# Reading an Interface: A Minibinder Against a DUF1858 Domain

The target is a DUF1858 domain-containing protein from a Syntrophomonadaceae bacterium, and the chain shown may be only one domain of it.

Target sequence: MTIITPGMSLLQIVELSPQSEEVFHQYDAEAGCCILCNNLFDSLEEVAKIYSLDLNQILAKLKGLDHTMEG

The binder is an 83-residue minibinder.

Starting design: KSREEIREKMLDFLNRVIKVLERVSDGELDPFLFFLRYVRELLEEGGLDQALEYVEEFERNPGRPARRLARHFFKEIIEIMAQ

In silico complex, binder last:
Amino acid sequence: MTIITPGMSLLQIVELSPQSEEVFHQYDAEAGCCILCNNLFDSLEEVAKIYSLDLNQILAKLKGLDHTMEG
Amino acid sequence: KSREEIREKMLDFLNRVIKVLERVSDGELDPFLFFLRYVRELLEEGGLDQALEYVEEFERNPGRPARRLARHFFKEIIEIMAQ
């Protein structure tokens, strides 16, 4: 159902999985800004590079959204 | 690609972007959201040339939080036109 790859834009990811917005918000503090507000058209891979984030960790959270909120 | 097809693709793109930004914005994107909504209004009235002129003007002076988004938005519009 939720097939998320590093090449997908944040817009594409949020359209496929609205709960992903919460995941990106979790990284806003580390980035120092609202990632979705600034990088909506960037790929997930680009976002990880821009803010020096752990791409694999983000992917794991996006793919396992049910485990994050239980709901 | 016809001008009507370009306008329709631009409208689809705008609606998708506005939908997300309205949800995630906490006010810092108000200038960019106003810009997007105005471009959408121009396109809905059939003013493709006016909309593109406004996009180009905004790209030159997009404001702090929207600068990267505005440049990328402009690239997407060019891609739609080049289709």

The target site combines a greasy patch with a scatter of acids. L11, L36, C37, L40 and F41 supply the patch, with F41 and L40 on a loop; E15, E21, D42 and E46 supply negative charge. The starting binder met this surface with helices 1 and 4. From helix 1, F13 and V17 lay against the target's F41, V20 and L21 against L40, and V24 against L36 and C37, while R16 and R23 formed salt bridges with E15 and E21. L29, in the loop after helix 1, touched C37. From helix 4, L69, H72 and F73 covered F41, and R68 formed a salt bridge with D42.

Every structure and every verdict on binding here was computed; none was checked at the bench. Each round tested its swaps on the current lead, the best design up to that point.

## Round 1: L21Q/P65Y

Put simply, L21Q/P65Y was predicted to make the binder stick to the target less tightly, so the starting design remained the current lead. L21, on helix 1, had rested on the target's L40; P65, in the loop before helix 4, had only grazed N38. Neither new side chain could be placed with confidence. Putting polar glutamine against a greasy residue may have hurt, but the pair was not separated.

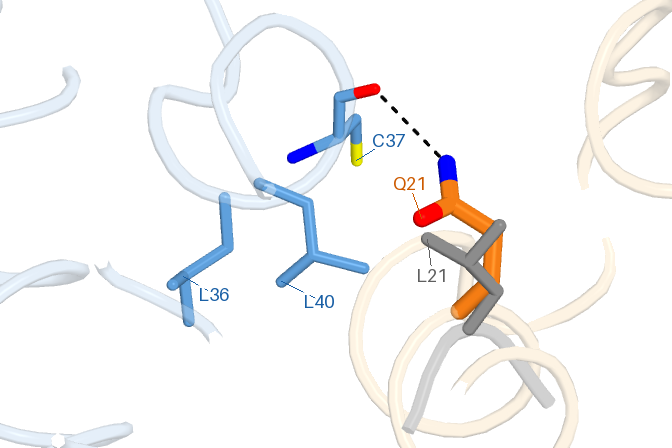
Close-up of L21Q near target residues L36, C37 and L40, with the old side chain in gray, the new one in orange and the target's residues in blue. In every panel, a dashed line is a polar contact in that particular model; the discussion ignores those that don't recur across predictions.

## Round 2: E41D

The E41D variant was predicted to associate with the target about as readily as the current lead, which stayed in place. Residue 41 sits on the binder's helix 2 and had no steady contact with the target as either glutamate or aspartate. The swap kept the negative charge and shortened the side chain by one carbon, so a neutral forecast is unsurprising.

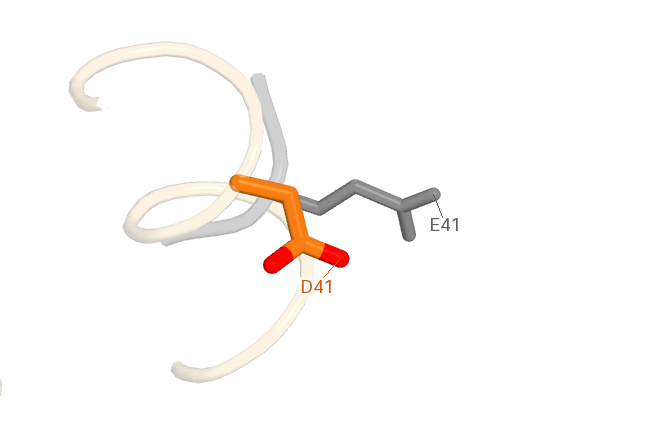
Close-up of E41D, where no target residue is close enough to be drawn.

## Round 3: V20F

V20F was predicted to render the binder far less sticky toward the target, and the lead did not change. V20, on helix 1, had packed against the target's L40. The model found no reliable position for F20. Phenylalanine is just as greasy as valine but much larger, so the likely problem is bulk rather than polarity.

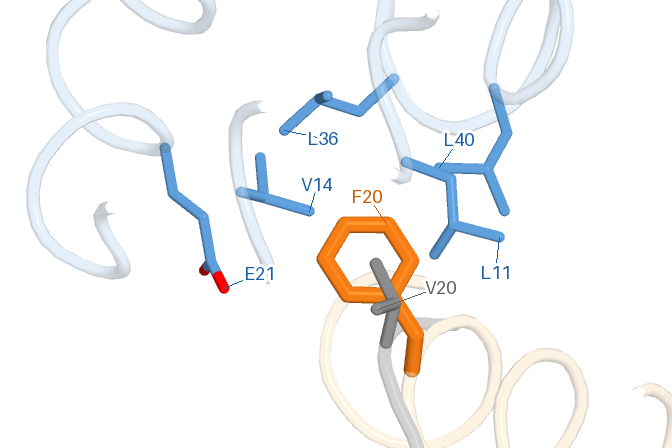
Close-up of V20F near target residues L11, V14, E21, L36 and L40.

## Round 4: V17S

With V17S present, the binder's hold on the target was predicted to tighten, and this variant became the current lead. V17, on helix 1, had lain against the target's F41, and the smaller, more polar S17 still did. In addition, the binder's F32, on helix 2, now reached F41. Perhaps the smaller side chain left room for that aromatic contact.

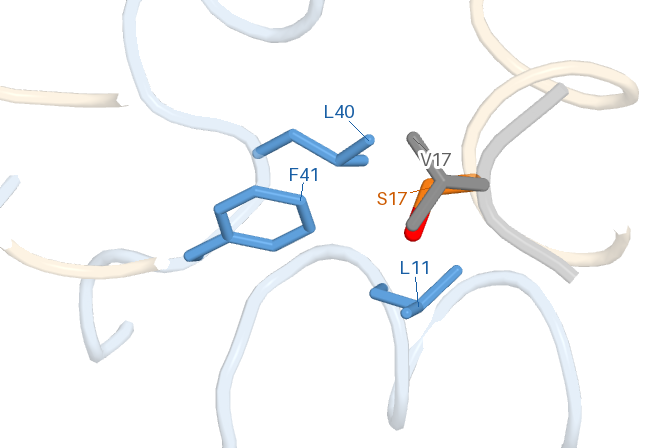
Close-up of V17S near target residues L11, L40 and F41.

## Round 5: R68H

Put simply, R68H was predicted to make the binder stick to the target about as tightly as before, so the V17S design stayed in the lead. On helix 4, R68 had formed a salt bridge with the target's D42. H68 replaced it with a hydrogen bond and packing against the same residue. One kind of polar contact seems to have stood in for the other.

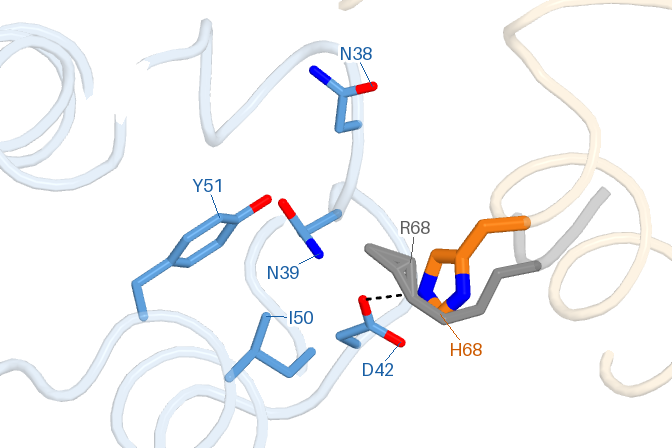
Close-up of R68H near target residues N38, N39, D42, I50 and Y51.

## Round 6: V24I/L69K

The V24I/L69K variant was predicted to associate with the target less readily than the current lead, and it was set aside. On helix 1, I24 kept V24's contacts with the target's L36 and C37. On helix 4, L69 had covered N38, L40 and F41; K69 kept only N38 and added a hydrogen bond to the backbone of C37. The lost greasy contact makes L69K the likelier culprit, though the swaps were not tested apart.

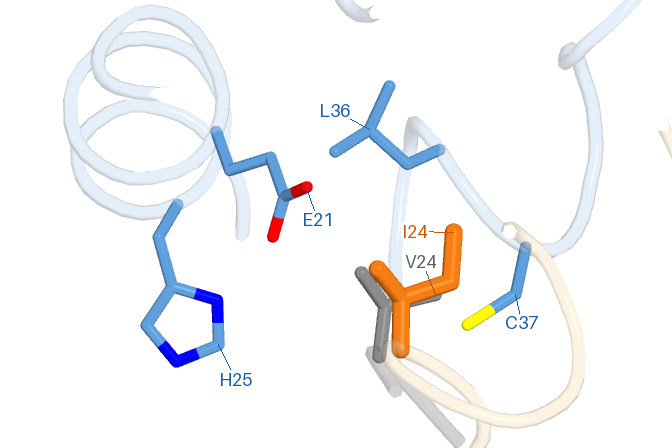
Close-up of V24I near target residues E21, H25, L36 and C37.

## Round 7: F13I/R23E

F13I/R23E was predicted to render the binder less sticky toward the target, leaving the lead unchanged. Both residues are on helix 1. F13 had touched the target's L11 and F41, and I13 kept only F41. R23 had formed a salt bridge with E21, whereas E23 set a second negative charge beside it. That repulsion probably contributed, but the loss of the F13 ring may have too.

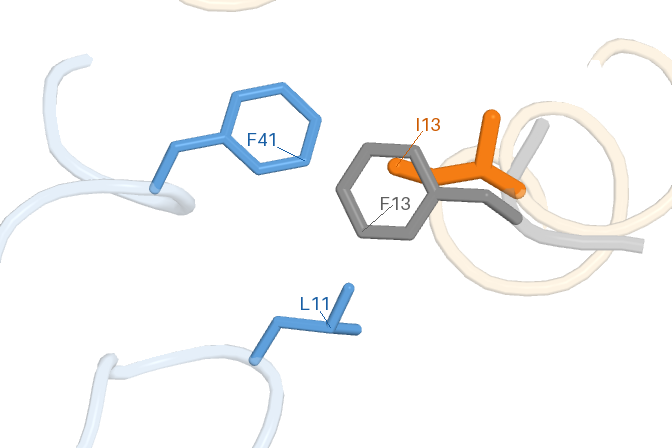
Close-up of F13I near target residues L11 and F41.

## Round 8: R68H/H72R

With R68H/H72R present, the binder's hold on the target was predicted to tighten, and the pair joined V17S in the current lead. H68 again exchanged a salt bridge with the target's D42 for a hydrogen bond and packing. H72, one helical turn along, had touched F41 and hydrogen-bonded to D42; R72 kept F41 and formed salt bridges with both D42 and E46. Since R68H alone had been neutral, the gain probably came from H72R or from the two together, with the added positive charge suiting two acids.

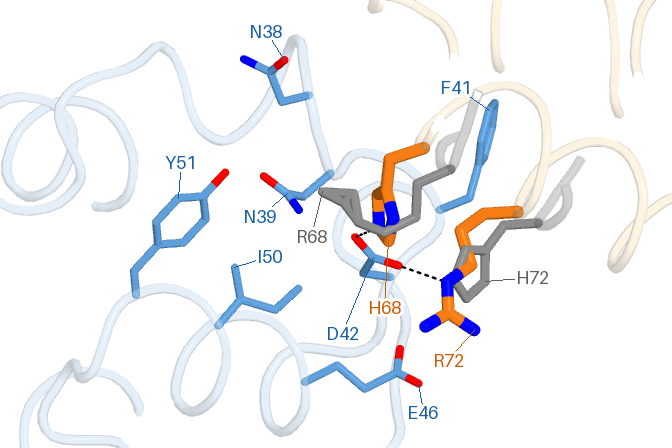
Close-up of H72R and R68H near target residues N38, N39, F41, D42, E46, I50 and Y51.

## Round 9: L29V/H68Y

Put simply, L29V/H68Y was predicted to make the binder stick to the target less tightly, and the lead held. L29 had packed on the target's C37, but the shorter V29 made no steady contact. Y68 kept both the hydrogen bond and the packing with D42. Elsewhere, L69 lost L40 and R72 lost its packing on D42. The lost loop contact may matter, but the swaps were not separated.

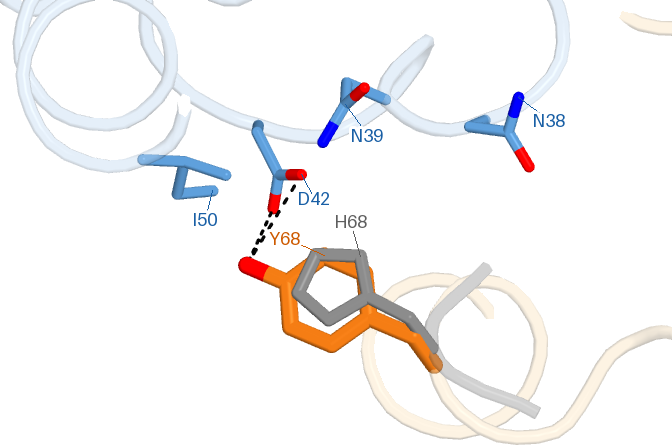
Close-up of H68Y near target residues N38, N39, D42 and I50.

## Round 10: F32A/H68L

The F32A/H68L variant was predicted to associate with the target less readily than the current lead, which was kept. F32 had packed on the target's F41, while A32 barely reached C37. H68 had engaged D42, and L68 made no steady contact. L21 gained C37 and the binder's L36 gained F41, but R16, L29 and L69 each lost a contact. Removing an aromatic ring and a polar partner for an acid could each have cost binding.

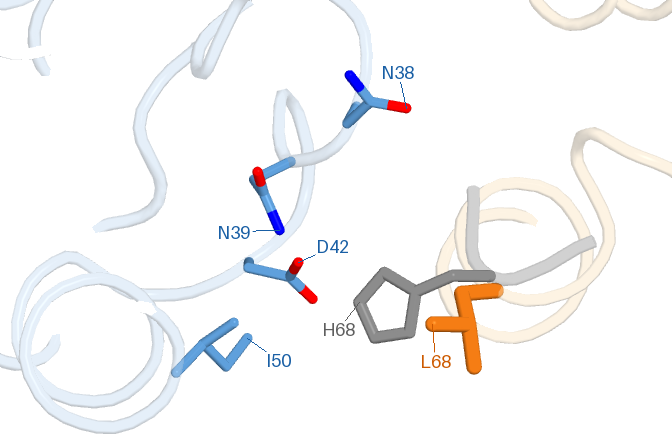
Close-up of H68L near target residues N38, N39, D42 and I50.

## Round 11: R23M

R23M was predicted to render the binder less sticky toward the target, so the lead stayed put. R23 had packed on the target's E21 and formed a salt bridge with it. M23 only brushed V14 and E21. V20 and V24 picked up contacts with V14 and E21, while R16 lost L11. Here the swap stood alone, and the missing positive charge is the natural suspect.

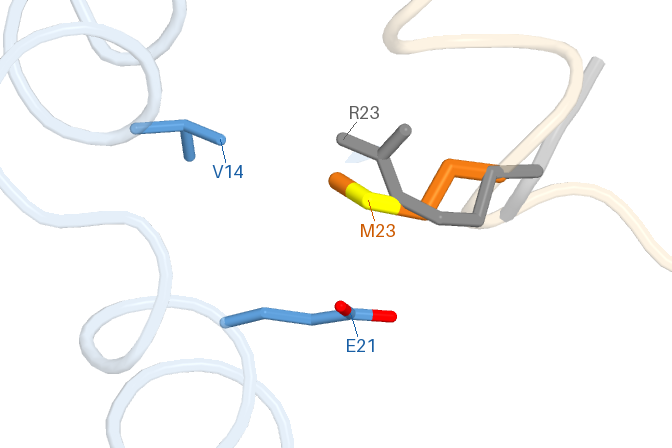
Close-up of R23M near target residues V14 and E21.

## Round 12: F13I/R23S

With F13I/R23S present, the binder's hold on the target was predicted to loosen greatly, and the design was not adopted. I13 again kept the target's F41 but lost L11. S23 replaced the salt bridge to E21 with a hydrogen bond. V24 and L29 both let go of C37, and H68 lost its hydrogen bond to D42. Serine is uncharged, so it may be a weak substitute for arginine beside an acid, though F13I shares the doubt.

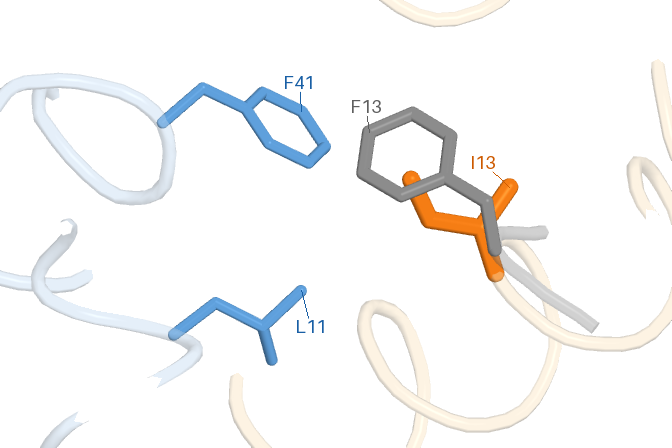
Close-up of F13I near target residues L11 and F41.

## Round 13: F73L

Put simply, F73L was predicted to make the binder stick to the target less tightly, and the lead was retained. Residue 73, on helix 4, packed on the target's F41 both before and after. What changed was the loss of an aromatic ring, along with R16's contact with L11 and L69's with L40. Leucine is greasy too, so the ring itself may be what counted.

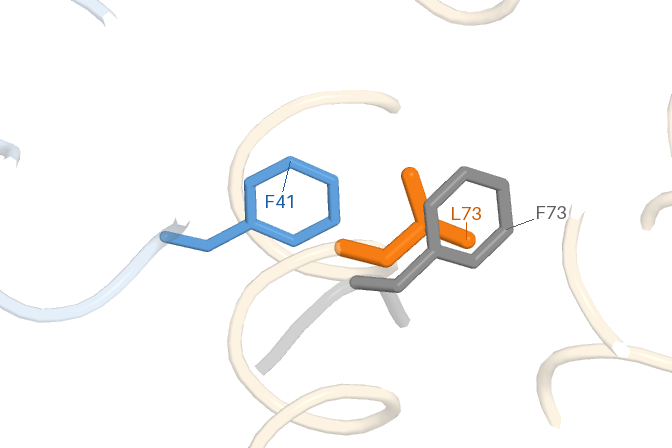
Close-up of F73L near target residue F41.

## Round 14: R23Y/L29M

The R23Y/L29M variant was predicted to associate with the target far less readily than the current lead, which stood. Y23 still packed on the target's E21 but without the salt bridge, and M29 lost L29's contact with C37. H68 also lost both its contacts with D42. The missing charge at 23 is a plausible cause, but the change at 29 cannot be ruled out.

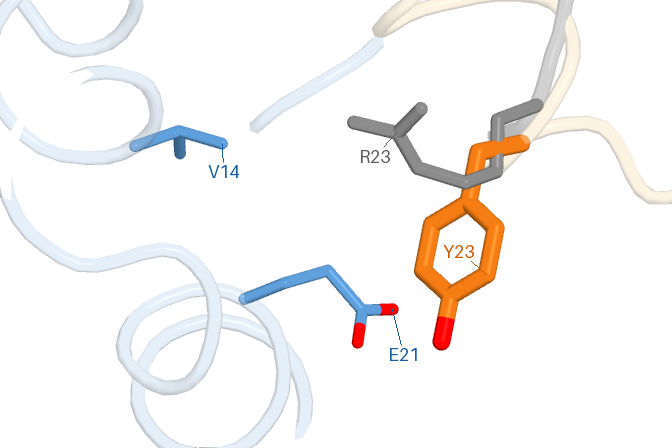
Close-up of R23Y near target residues V14 and E21.

## Round 15: F32I

F32I was predicted to render the binder far less sticky toward the target, and the lead was unchanged. F32 had packed on the target's F41, whereas I32 barely met C37. L29 lost C37 and H68 lost D42, despite new contacts from L21 and L69. As a single swap, it suggests that greasiness alone does not replace the aromatic ring here.

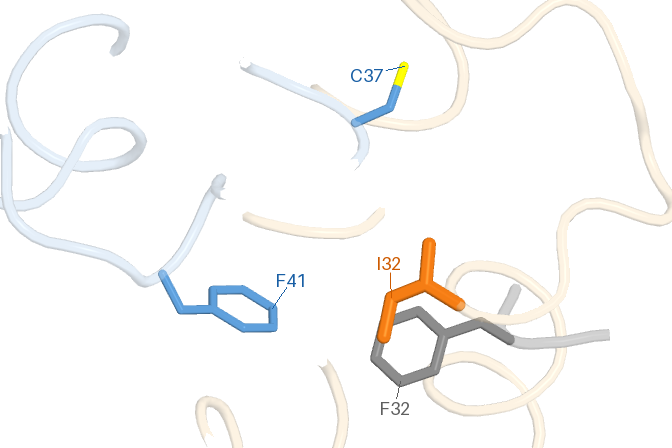
Close-up of F32I near target residues C37 and F41.

## Round 16: F13N/L29I

With F13N/L29I present, the binder's hold on the target was predicted to loosen greatly, so the lead remained. N13 still touched the target's F41 but not L11, and I29 lost C37. H68 let go of D42 as well. Polar asparagine probably suits this greasy spot poorly, though the two swaps were not separated.

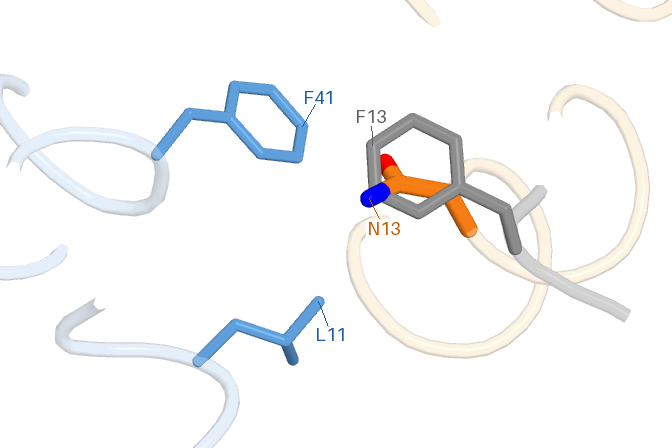
Close-up of F13N near target residues L11 and F41.

## Round 17: G47K/P62A

Put simply, G47K/P62A was predicted to make the binder stick to the target more tightly, and it became the new lead. Both positions are in loops, and neither touched the target before or after. L21 gained the target's C37, while L69 lost L40 and R72 lost its packing on D42. These contacts do not explain the gain, nor do they show which swap mattered.

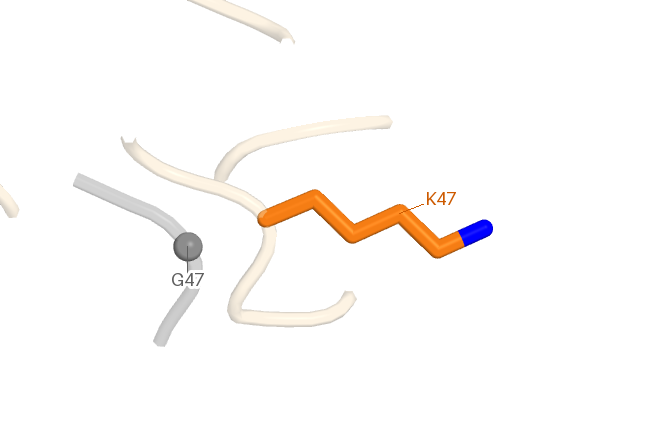
Close-up of G47K, where no target residue is close enough to be drawn.

## The final design

The best design overall carried V17S, R68H, H72R, G47K and P62A, and was predicted to bind far more tightly than the start.

Final design: KSREEIREKMLDFLNRSIKVLERVSDGELDPFLFFLRYVRELLEEGKLDQALEYVEEFERNAGRPARHLARRFFKEIIEIMAQ

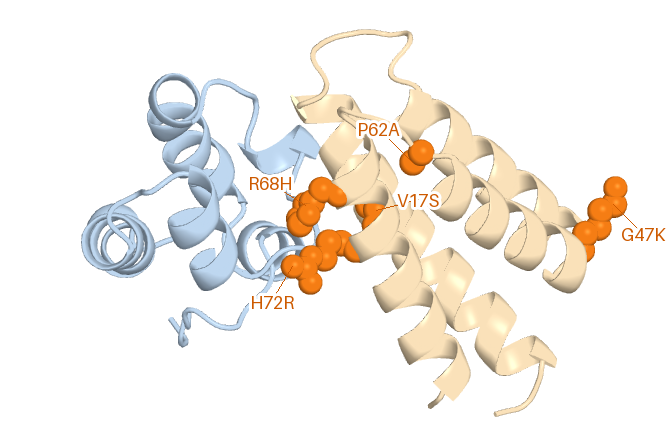
The whole final complex, with the target in pale blue, the binder in pale orange and the side chains that differ from the start as orange spheres.

## What this target wants from a binder

The predictions favor a binder that surrounds the target's F41 with aromatic rings. F32 and F73 have the clearest support, since leucine at 73 and isoleucine at 32 each lowered the forecast alone. F13 looks similar, but its replacements were always tested with a second swap. Nearby, a small serine at 17 did better than valine.

They also favor positive charge opposite the acids. Arginine at 23 faces E21, and no replacement matched it; only methionine was tested alone. Arginine at 72 reaches D42 and E46, and was favored alongside H68. At 68, histidine and arginine were predicted to be equivalent; tyrosine and leucine appeared only in weaker pairs.

Along the greasy patch, valine at 20 should not be enlarged to phenylalanine. Leucine is the safer choice at 21, 29 and 69, although every test there came in a pair. Polar or charged side chains look risky at 21 and 69.

Finally, contact lists have limits. The last gain came from loop positions away from the target, even as some contacts were lost, so such positions deserve testing too.